The target is a response regulator receiver protein from Candidatus Halobonum tyrrellensis, and the sequence used here may be one domain of it. Receiver domains are the signal-accepting switches of bacterial and archaeal two-component systems.

Target sequence: MLIVDDDPGVRDLHAAFLDPDYRVVTADTGDRALDLFDATVDVVLLDRQLGRSTGREVLDRIRDRGFDCRVAMVSALPFDADVADAPIDDYLTKPVSREQLAGTVDRLLARDGRGRRRTGRSDPSAR

The binding site combines one helix carrying Gly9, Val10, Asp12, Leu13, Ala16 and Phe17 with a neighboring stretch that runs from Thr93 on a strand, through a loop of Lys94, Pro95, Val96 and Ser97, into a helix starting with Arg98, Glu99 and Gln100. It offers a greasy patch, centered on Leu13, Phe17 and Pro95, edged by charged and polar groups.

The binder is an 86-residue minibinder that meets this site with two helices.

Starting binder sequence: HNPNLSPEARAELARLERELDRLNGKMQKIIRRMIRTVRRYKAALGVDPAEVRRDARLLRRLWRRLDKLDRKRAAVKARYAAVLAQ

Predicted starting complex, target first:
Amino acid sequence: MLIVDDDPGVRDLHAAFLDPDYRVVTADTGDRALDLFDATVDVVLLDRQLGRSTGREVLDRIRDRGFDCRVAMVSALPFDADVADAPIDDYLTKPVSREQLAGTVDRLLARDGRGRRRTGRSDPSAR
Amino acid sequence: HNPNLSPEARAELARLERELDRLNGKMQKIIRRMIRTVRRYKAALGVDPAEVRRDARLLRRLWRRLDKLDRKRAAVKARYAAVLAQ
């Protein structure tokens, strides 16, 4: 799964919330996220604001490339009309808890028919 | 805001909003502590195993406290929705 957030503290914390249960890759920009993205990415946790770009722009580019990964936006901004038409699967308002974040990821994986993988020790590439 | 709500319901919504603000503030303080703790944990990896263990224990305590606050926040949000639907 991929976490996209330009705040290094929040990015590292959210990755730590999901470790060891998931393989997590992180990106600090939209361009970096798209460079890291491929067909093996099943869930994206996407910040709405990414400095020079927006999470909506990143999402649109992912969908334009034909990928149908599950997307949850995670943002300090409340859900509103500006994102109501965005092709996302869920929306979380910061601050988020570990249970909230992990529960959302599990739900999105279950909709994909895969379910949560519990392999014991994690092998995160949290760069 | 629903203009058909009673004055009592409007007052209750205002109280619930203040409680949500307090809970969000408490959660943000814990998150700032956790961010510092994760930074310290990562700096100690491969260098100071005792510090790694201390920080891992602190993170587990902090995220349990955060989860408890989030459950309270969820209950307040549910009450808010119920009052709004009257």
């Amino acid at each position: 799964m991929l976490i996209v957030d330009d705040d290094p503290g929040v990015r590292d914390l959210h990755a730590a919330f999901l470790d060891p249960d998931y393989r997590v890759v992180t990106a600090d920009t939209g361009d970096r996220a798209l460079d890291l993205f491929d067909a093996t990415v099943d869930v994206v946790l996407l910040d709405r604001q990414l400095g020079r770009s927006t999470g909506r722009e990143v999402l649109d580019r992912i969908r334009d490339r034909g990928f149908d990964c599950r997307v949850a936006m995670v943002s300090a901004l409340p859900f509103d009309a500006d994102v109501a038409d965005a092709p996302i699967d869920d929306y979380l308002t910061k601050p988020v808890s570990r249970e909230q974040l992990a529960g959302t990821v599990d739900r999105l994986l279950a909709r994909d028919g895969r379910g949560r993988r519990r392999t014991g020790r994690s092998d995160p590439s949290a760069r | 805001h629903n203009p058909n709500l009673s004055p009592e319901a409007r007052a209750e919504l205002a109280r619930l909003e203040r409680e949500l603000d307090r809970l969000n503030g408490k959660m943000q303080k814990i998150i700032r502590r956790m961010i510092r703790t994760v930074r310290r944990y990562k700096a100690a990896l491969g260098v100071d195993p005792a510090e790694v263990r201390r920080d891992a224990r602190l993170l587990r305590r902090l995220w349990r406290r955060l989860d408890k606050l989030d459950r309270k926040r969820a209950a307040v949000k549910a009450r808010y929705a119920a009052v709004l639907a009257q």

On its first helix, Met27, Gln28 and Ile31 lay against the target's Pro95, Ile31 and Met34 reached Leu13, Met34 also touched Phe17, and Ile35 covered Gly9, Val10 and Leu13. Val38 sat by Asp12, which Lys42 held in a salt bridge. On the second helix, Trp63 covered Phe17 and Arg98, Leu66 sat against Phe17 and Ser97, and Asp67, Asp70, Arg71 and Arg73 made polar contacts. Everything reported below, structures and outcomes alike, was computed from predicted complexes judged at their binding interface; nothing was measured. Each variant was compared with the best design up to that point, called the baseline.

The first variant changed glutamate 19 to glutamine on the binder's first helix. It was computed to be neutral, and the baseline stayed as it was. Neither side chain had a lasting contact with the target, so removing this negative charge probably had little to act on.

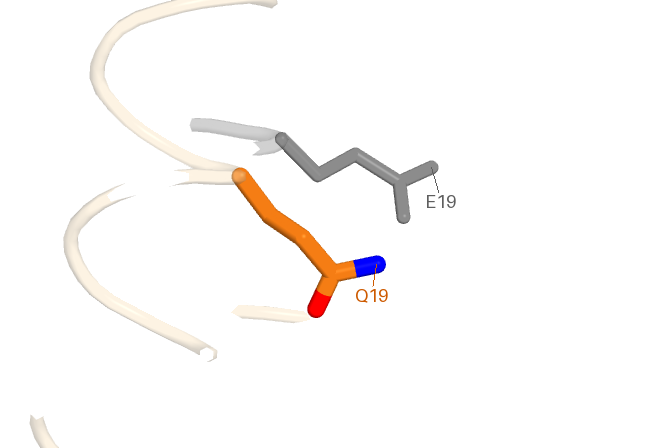
Glutamate 19 to glutamine, with the old side chain in gray and the new one in orange; target residues are blue wherever they appear, but none is close enough to be drawn here. In every panel, a dashed line is a polar contact in that particular model; the discussion ignores those that don't recur across predictions.

Next came aspartate 67 to serine, on the second helix. This was computed to be unfavorable, and the change was dropped. Aspartate 67 had hydrogen-bonded to the target's Ser97 and to the backbone of Arg98 and Glu99, despite sitting near the like-charged Glu99 side chain. Serine kept only a hydrogen bond to Glu99, and the binder's Val38 and Arg71 lost their contacts with Asp12 and Glu99. Serine is shorter and uncharged, which probably left it unable to replace the aspartate's network.

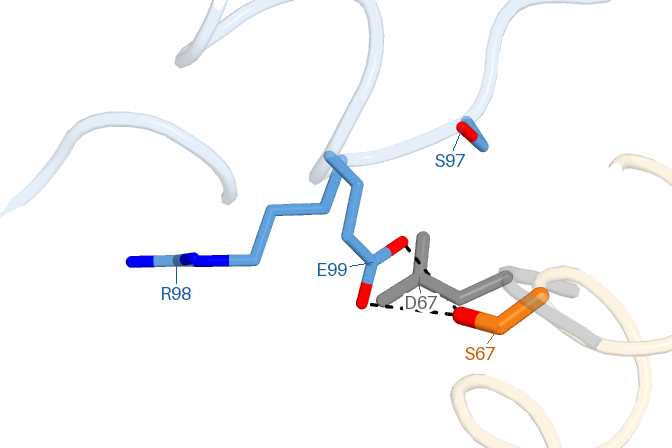
Aspartate 67 to serine, near the target's Ser97, Arg98 and Glu99.

Three changes on the second helix were then made together: aspartate 67 to threonine, aspartate 70 to serine, and arginine 73 to lysine. The combination was computed to be strongly unfavorable, and the baseline was kept. Before, both aspartates had hydrogen-bonded to Ser97, and arginine 73 had bonded to Gln100 and the backbone of Pro95. The variant's predicted placement was too uncertain for its new contacts to be read. Losing two negative charges beside Ser97 may have contributed, but the three effects cannot be separated.

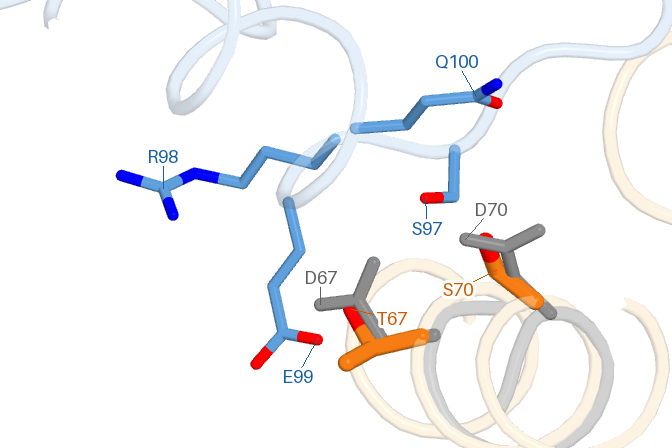
Aspartate 67 to threonine and aspartate 70 to serine, laid onto the earlier design's pose near the target's Ser97, Arg98, Glu99 and Gln100.

Another triple variant changed isoleucine 31 to valine, aspartate 70 to glutamine, and alanine 74 to serine. Together these were computed to be favorable, and all three were carried into the new baseline. Valine 31 kept only a faint touch on Leu13 and Pro95. Glutamine 70 gave up the aspartate's hydrogen bond to Ser97 but still rested on that residue and now reached Gln100 as well. Position 74 had no lasting contact before or after. The longer, neutral glutamine may have helped by covering more polar surface, though no single change can be credited.

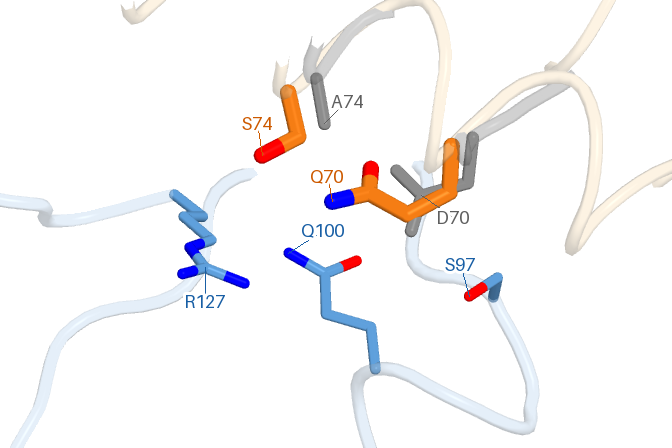
Aspartate 70 to glutamine and alanine 74 to serine, near the target's Ser97, Gln100 and Arg127.

The following variant combined methionine 34 to lysine, leucine 66 to isoleucine, and lysine 77 to glutamate. It was computed to be strongly unfavorable, so none was kept. Methionine 34 had covered Leu13 and Phe17, leucine 66 had rested on Ser97, and lysine 77 had touched nothing consistently. With the binder no longer reliably placed, the new contacts could not be judged. A charged lysine facing two greasy residues is a plausible problem, but the other changes may share the blame.

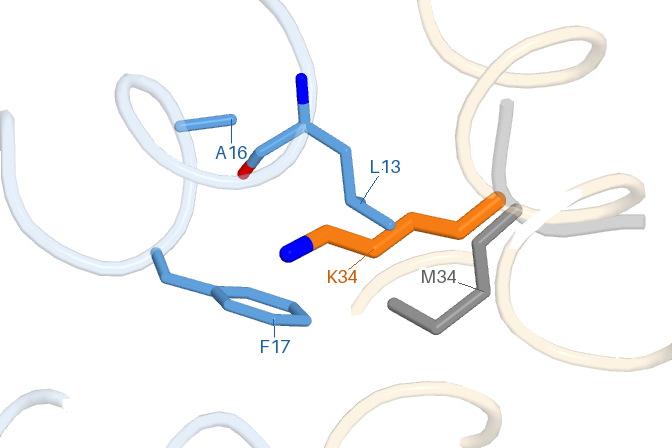
Methionine 34 to lysine, laid onto the earlier design's pose near the target's Leu13, Ala16 and Phe17.

Arginine 73 to lysine was now tried alone. The change was computed to be unfavorable and was not kept. The arginine side chain had hydrogen-bonded to Gln100 and to the backbone of Pro95; lysine lost both bonds and only grazed Thr93 and Pro95. Since both side chains are positively charged, charge alone was probably not enough here.

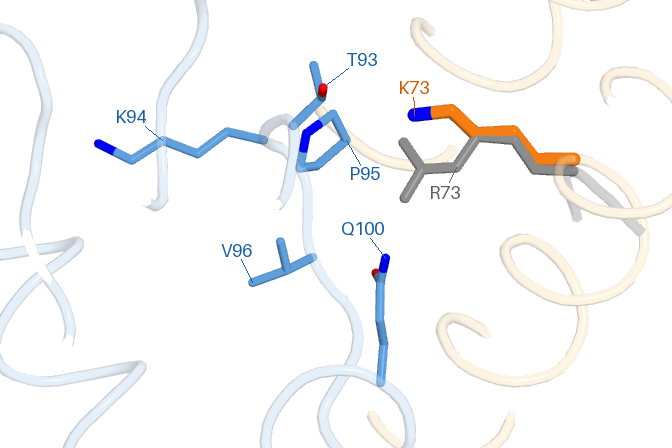
Arginine 73 to lysine, near the target's Thr93, Lys94, Pro95, Val96 and Gln100.

Further along the same helix, lysine 77 was changed to arginine. The computed effect was neutral, leaving the baseline unchanged. Lysine had no steady partner, while arginine made only passing contact with Thr93 and Gln100. The positive charge was preserved, and the slight new touch seems to have added little.

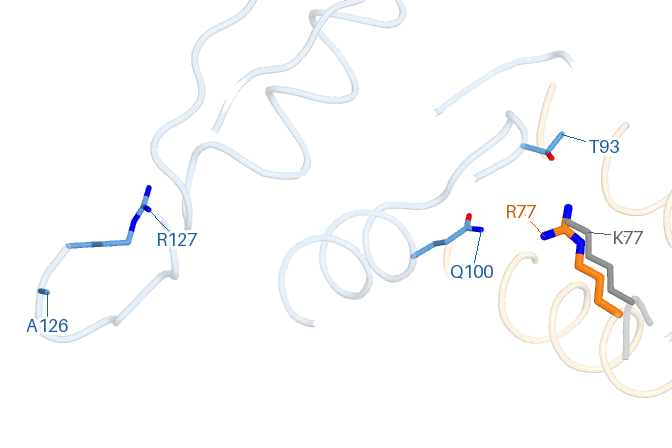
Lysine 77 to arginine, near the target's Thr93, Gln100, Ala126 and Arg127.

Back on the first helix, methionine 34 was changed to leucine. On its own, this was computed to be favorable, and leucine 34 joined the baseline. Both side chains rested on Leu13 and Phe17, so the listed contacts do not explain the gain. They do show that leucine, also greasy, suited the same patch.

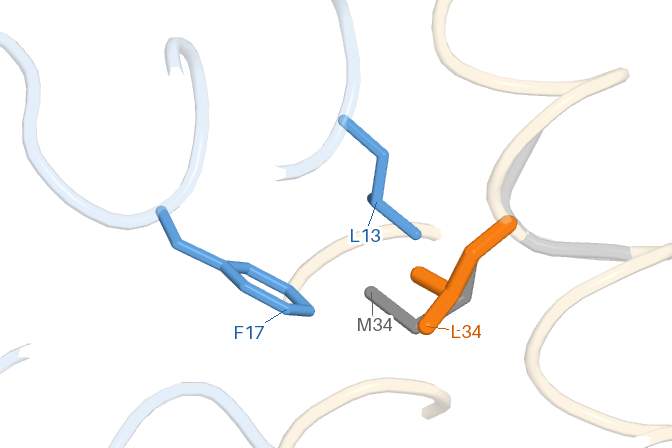
Methionine 34 to leucine, near the target's Leu13 and Phe17.

A further variant changed leucine 34 to phenylalanine, leucine 66 to phenylalanine, and serine 74 to glycine. The set was computed to be strongly unfavorable, and the baseline remained. The binder was predicted in a different pose: phenylalanine 34 met Phe79 and Ala84 instead of Leu13 and Phe17, and phenylalanine 66 met Phe79 instead of Ser97. Position 74 still had no lasting contact. Two bulky aromatic rings may have been too large for the original fit, but the changes were not tested separately.

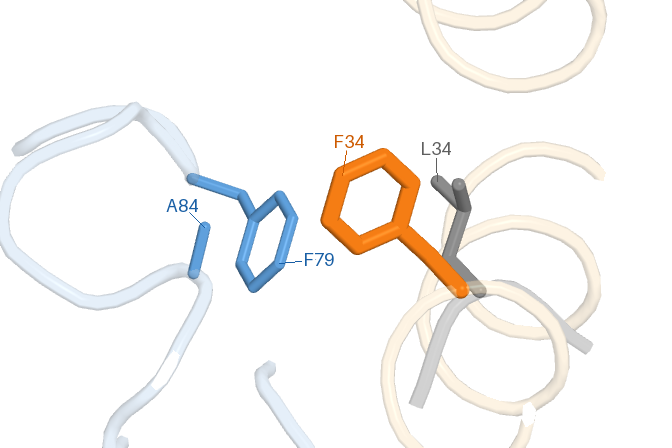
Leucine 34 to phenylalanine, with the old binder laid onto the new pose, near the target's Phe79 and Ala84.

Isoleucine 35 to valine, arginine 73 to tyrosine, and serine 74 to aspartate were then introduced together. As a group they were computed to be strongly unfavorable, and none was carried forward. Valine 35 still covered Gly9 and Leu13 but lost Val10. Tyrosine 73 had no lasting contact, so arginine's bonds to Gln100 and the backbone of Pro95 were gone, and position 74 stayed without a partner. Those lost polar bonds are a likely contributor, though not an isolated one.

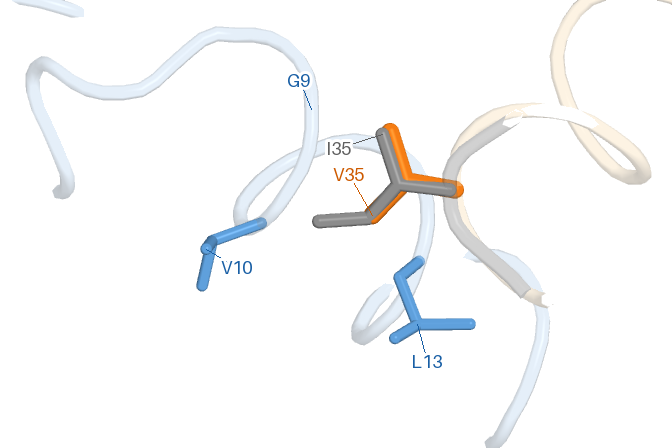
Isoleucine 35 to valine, near the target's Gly9, Val10 and Leu13.

On the second helix, tryptophan 63 was changed to phenylalanine. This single change was computed to be favorable and entered the baseline. Both aromatic side chains covered Phe17 and Arg98, so the contacts alone do not account for the improvement. The smaller ring may simply have fitted more comfortably.

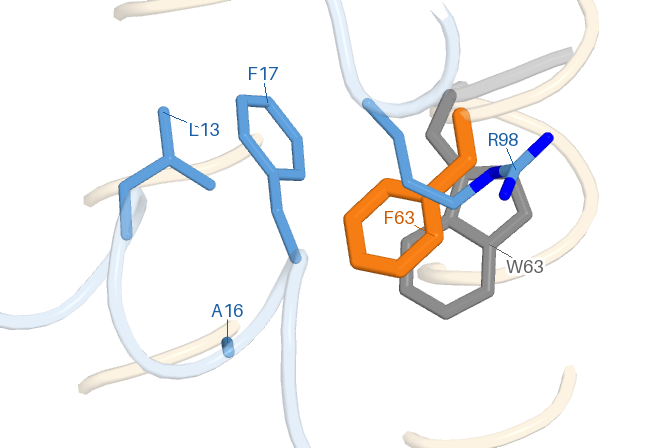
Tryptophan 63 to phenylalanine, near the target's Leu13, Ala16, Phe17 and Arg98.

Arginine 73 was next changed to isoleucine. The result was computed to be strongly unfavorable, and arginine was retained. In the current baseline, arginine still hydrogen-bonded to the backbone of Pro95, although its bond to Gln100 was no longer seen. Isoleucine made no lasting contact, and the binder's pose shifted. A greasy side chain cannot supply the missing hydrogen bond, which probably mattered.

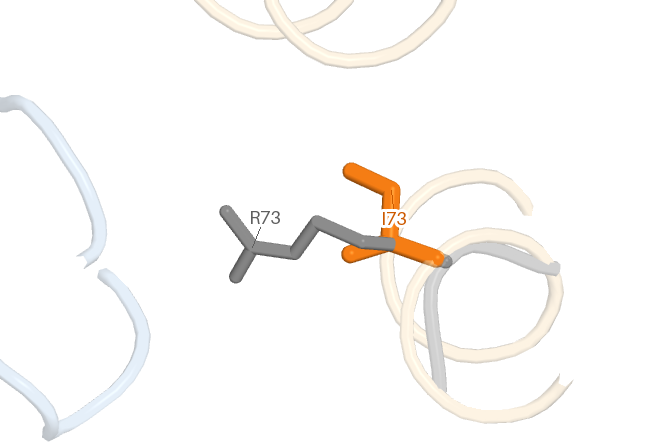
Arginine 73 to isoleucine, with the old binder laid onto the new pose; no target residue is close enough to be drawn.

The same position was then changed from arginine to tryptophan. Again the change was computed to be strongly unfavorable and was set aside. Tryptophan rested on Thr93 but lost the hydrogen bond to the backbone of Pro95, and the predicted pose differed. Bulk and aromatic surface apparently did not substitute for arginine's polar contact.

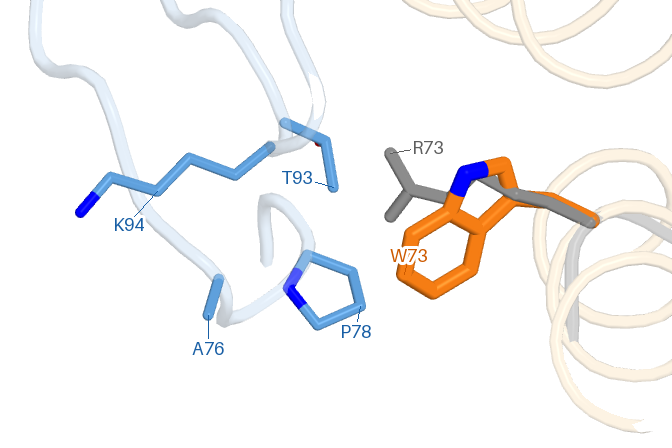
Arginine 73 to tryptophan, with the old binder laid onto the new pose, near the target's Ala76, Pro78, Thr93 and Lys94.

Alanine 56 to glycine, near the start of the second helix, followed. It was computed to be neutral, with no change to the baseline. Neither residue had a lasting contact with the target, consistent with a position away from the interface.

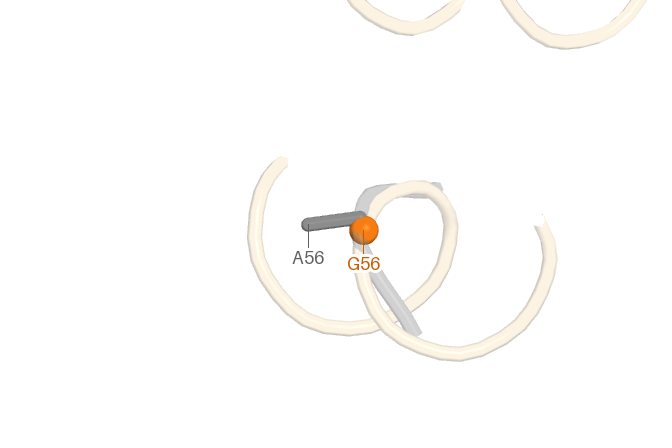
Alanine 56 to glycine; no target residue is close enough to be drawn.

Methionine 27 to phenylalanine came next, on the first helix. The change was computed to be strongly unfavorable, and methionine stayed. It had rested on Pro95; with phenylalanine, the binder's placement became too uncertain to read a replacement contact. The rigid ring may have fitted poorly where a flexible side chain had been accommodated.

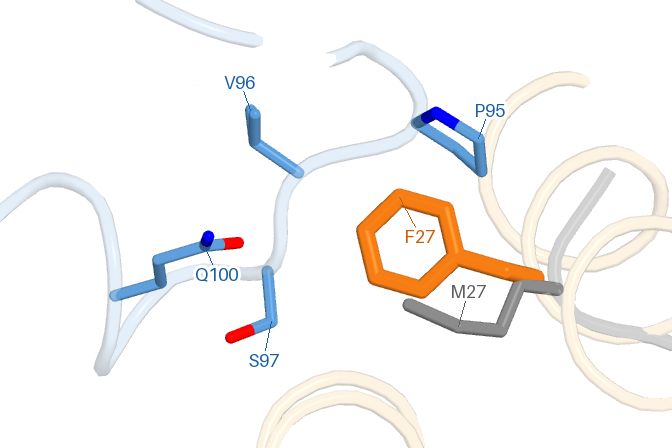
Methionine 27 to phenylalanine, laid onto the earlier design's pose near the target's Pro95, Val96, Ser97 and Gln100.

Aspartate 67 was then changed to glutamine. This was computed to be strongly unfavorable, and the aspartate was kept. In the current baseline it formed a salt bridge with Arg98 as well as hydrogen bonds to Ser97 and the backbone of Arg98 and Glu99. Glutamine held none of these, and the pose moved. Glutamine is polar but uncharged, so the loss of negative charge was probably costly.

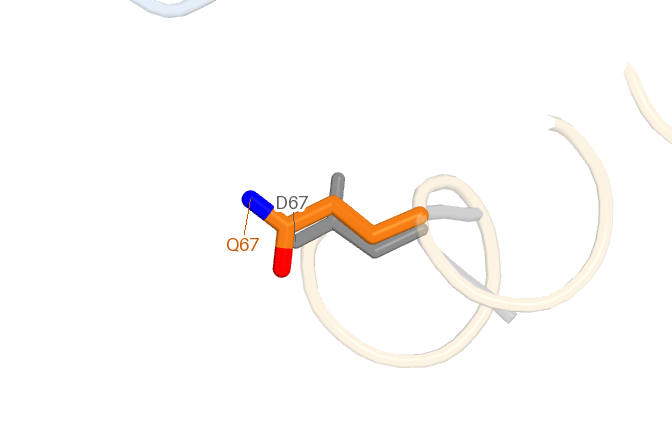
Aspartate 67 to glutamine, with the old binder laid onto the new pose; no target residue is close enough to be drawn.

One more variant combined lysine 42 to alanine, arginine 71 to glycine, and alanine 81 to valine. Together they were computed to be unfavorable, and the baseline was left intact. Lysine 42 lost its salt bridge with Asp12, and arginine 71 lost its salt bridge with Glu99. Position 81 had no lasting contact either way, while the binder's Val38 gained one with Ala16. The two missing charge pairs probably outweighed that small greasy gain, but their shares are unknown.

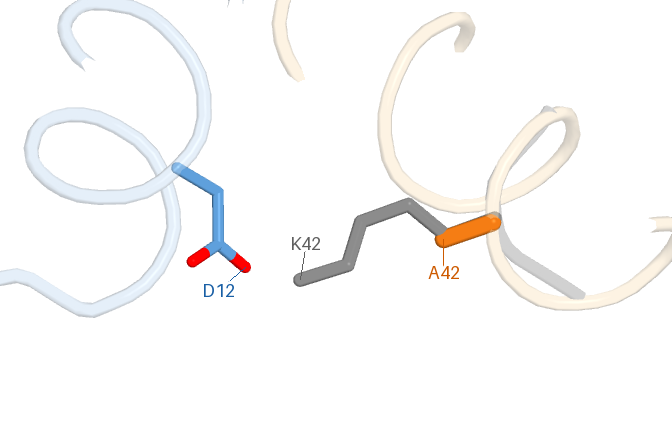
Lysine 42 to alanine, near the target's Asp12.

The best design overall was therefore the baseline carrying valine 31, leucine 34, phenylalanine 63, glutamine 70 and serine 74. It was computed to be far more favorable than the starting binder, with a confidently predicted interface.

Final binder sequence: HNPNLSPEARAELARLERELDRLNGKMQKIVRRLIRTVRRYKAALGVDPAEVRRDARLLRRLFRRLDKLQRKRSAVKARYAAVLAQ

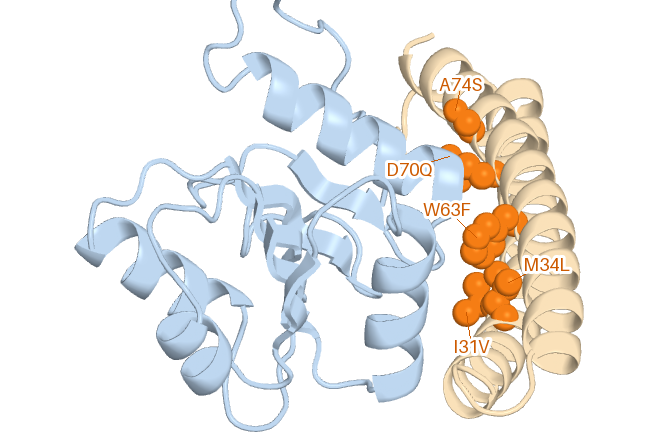
The whole final complex, with the target in pale blue, the binder in pale orange, and the side chains that differ from the start shown as orange spheres.

For this target, the predictions favor a greasy core flanked by well-matched charges. Binder position 34 needs a compact, greasy side chain against Leu13 and Phe17: leucine did better than methionine, while lysine and phenylalanine appeared only in unfavorable combinations. Position 63 favors phenylalanine over tryptophan beside Phe17 and Arg98. Position 27 favors methionine over phenylalanine against Pro95. Isoleucine 35 covers Gly9, Val10 and Leu13, but its trimming to valine was never tested alone.

Among the polar positions, 67 calls for aspartate, whose negative charge serves Ser97, Arg98 and the nearby backbone; serine and glutamine both fell short alone. Position 73 calls for arginine, since lysine, isoleucine and tryptophan each lost its hydrogen bonding. Lysine 42 and arginine 71 are worth keeping opposite Asp12 and Glu99, although their removal was tested only together. Glutamine at 70 belongs to a favorable set, so its own value remains uncertain.

The predictions advise against uncharged replacements at 67, greasy ones at 73, and extra aromatic bulk at 27. Changes at positions 19 and 56, away from the contact surface, made little difference.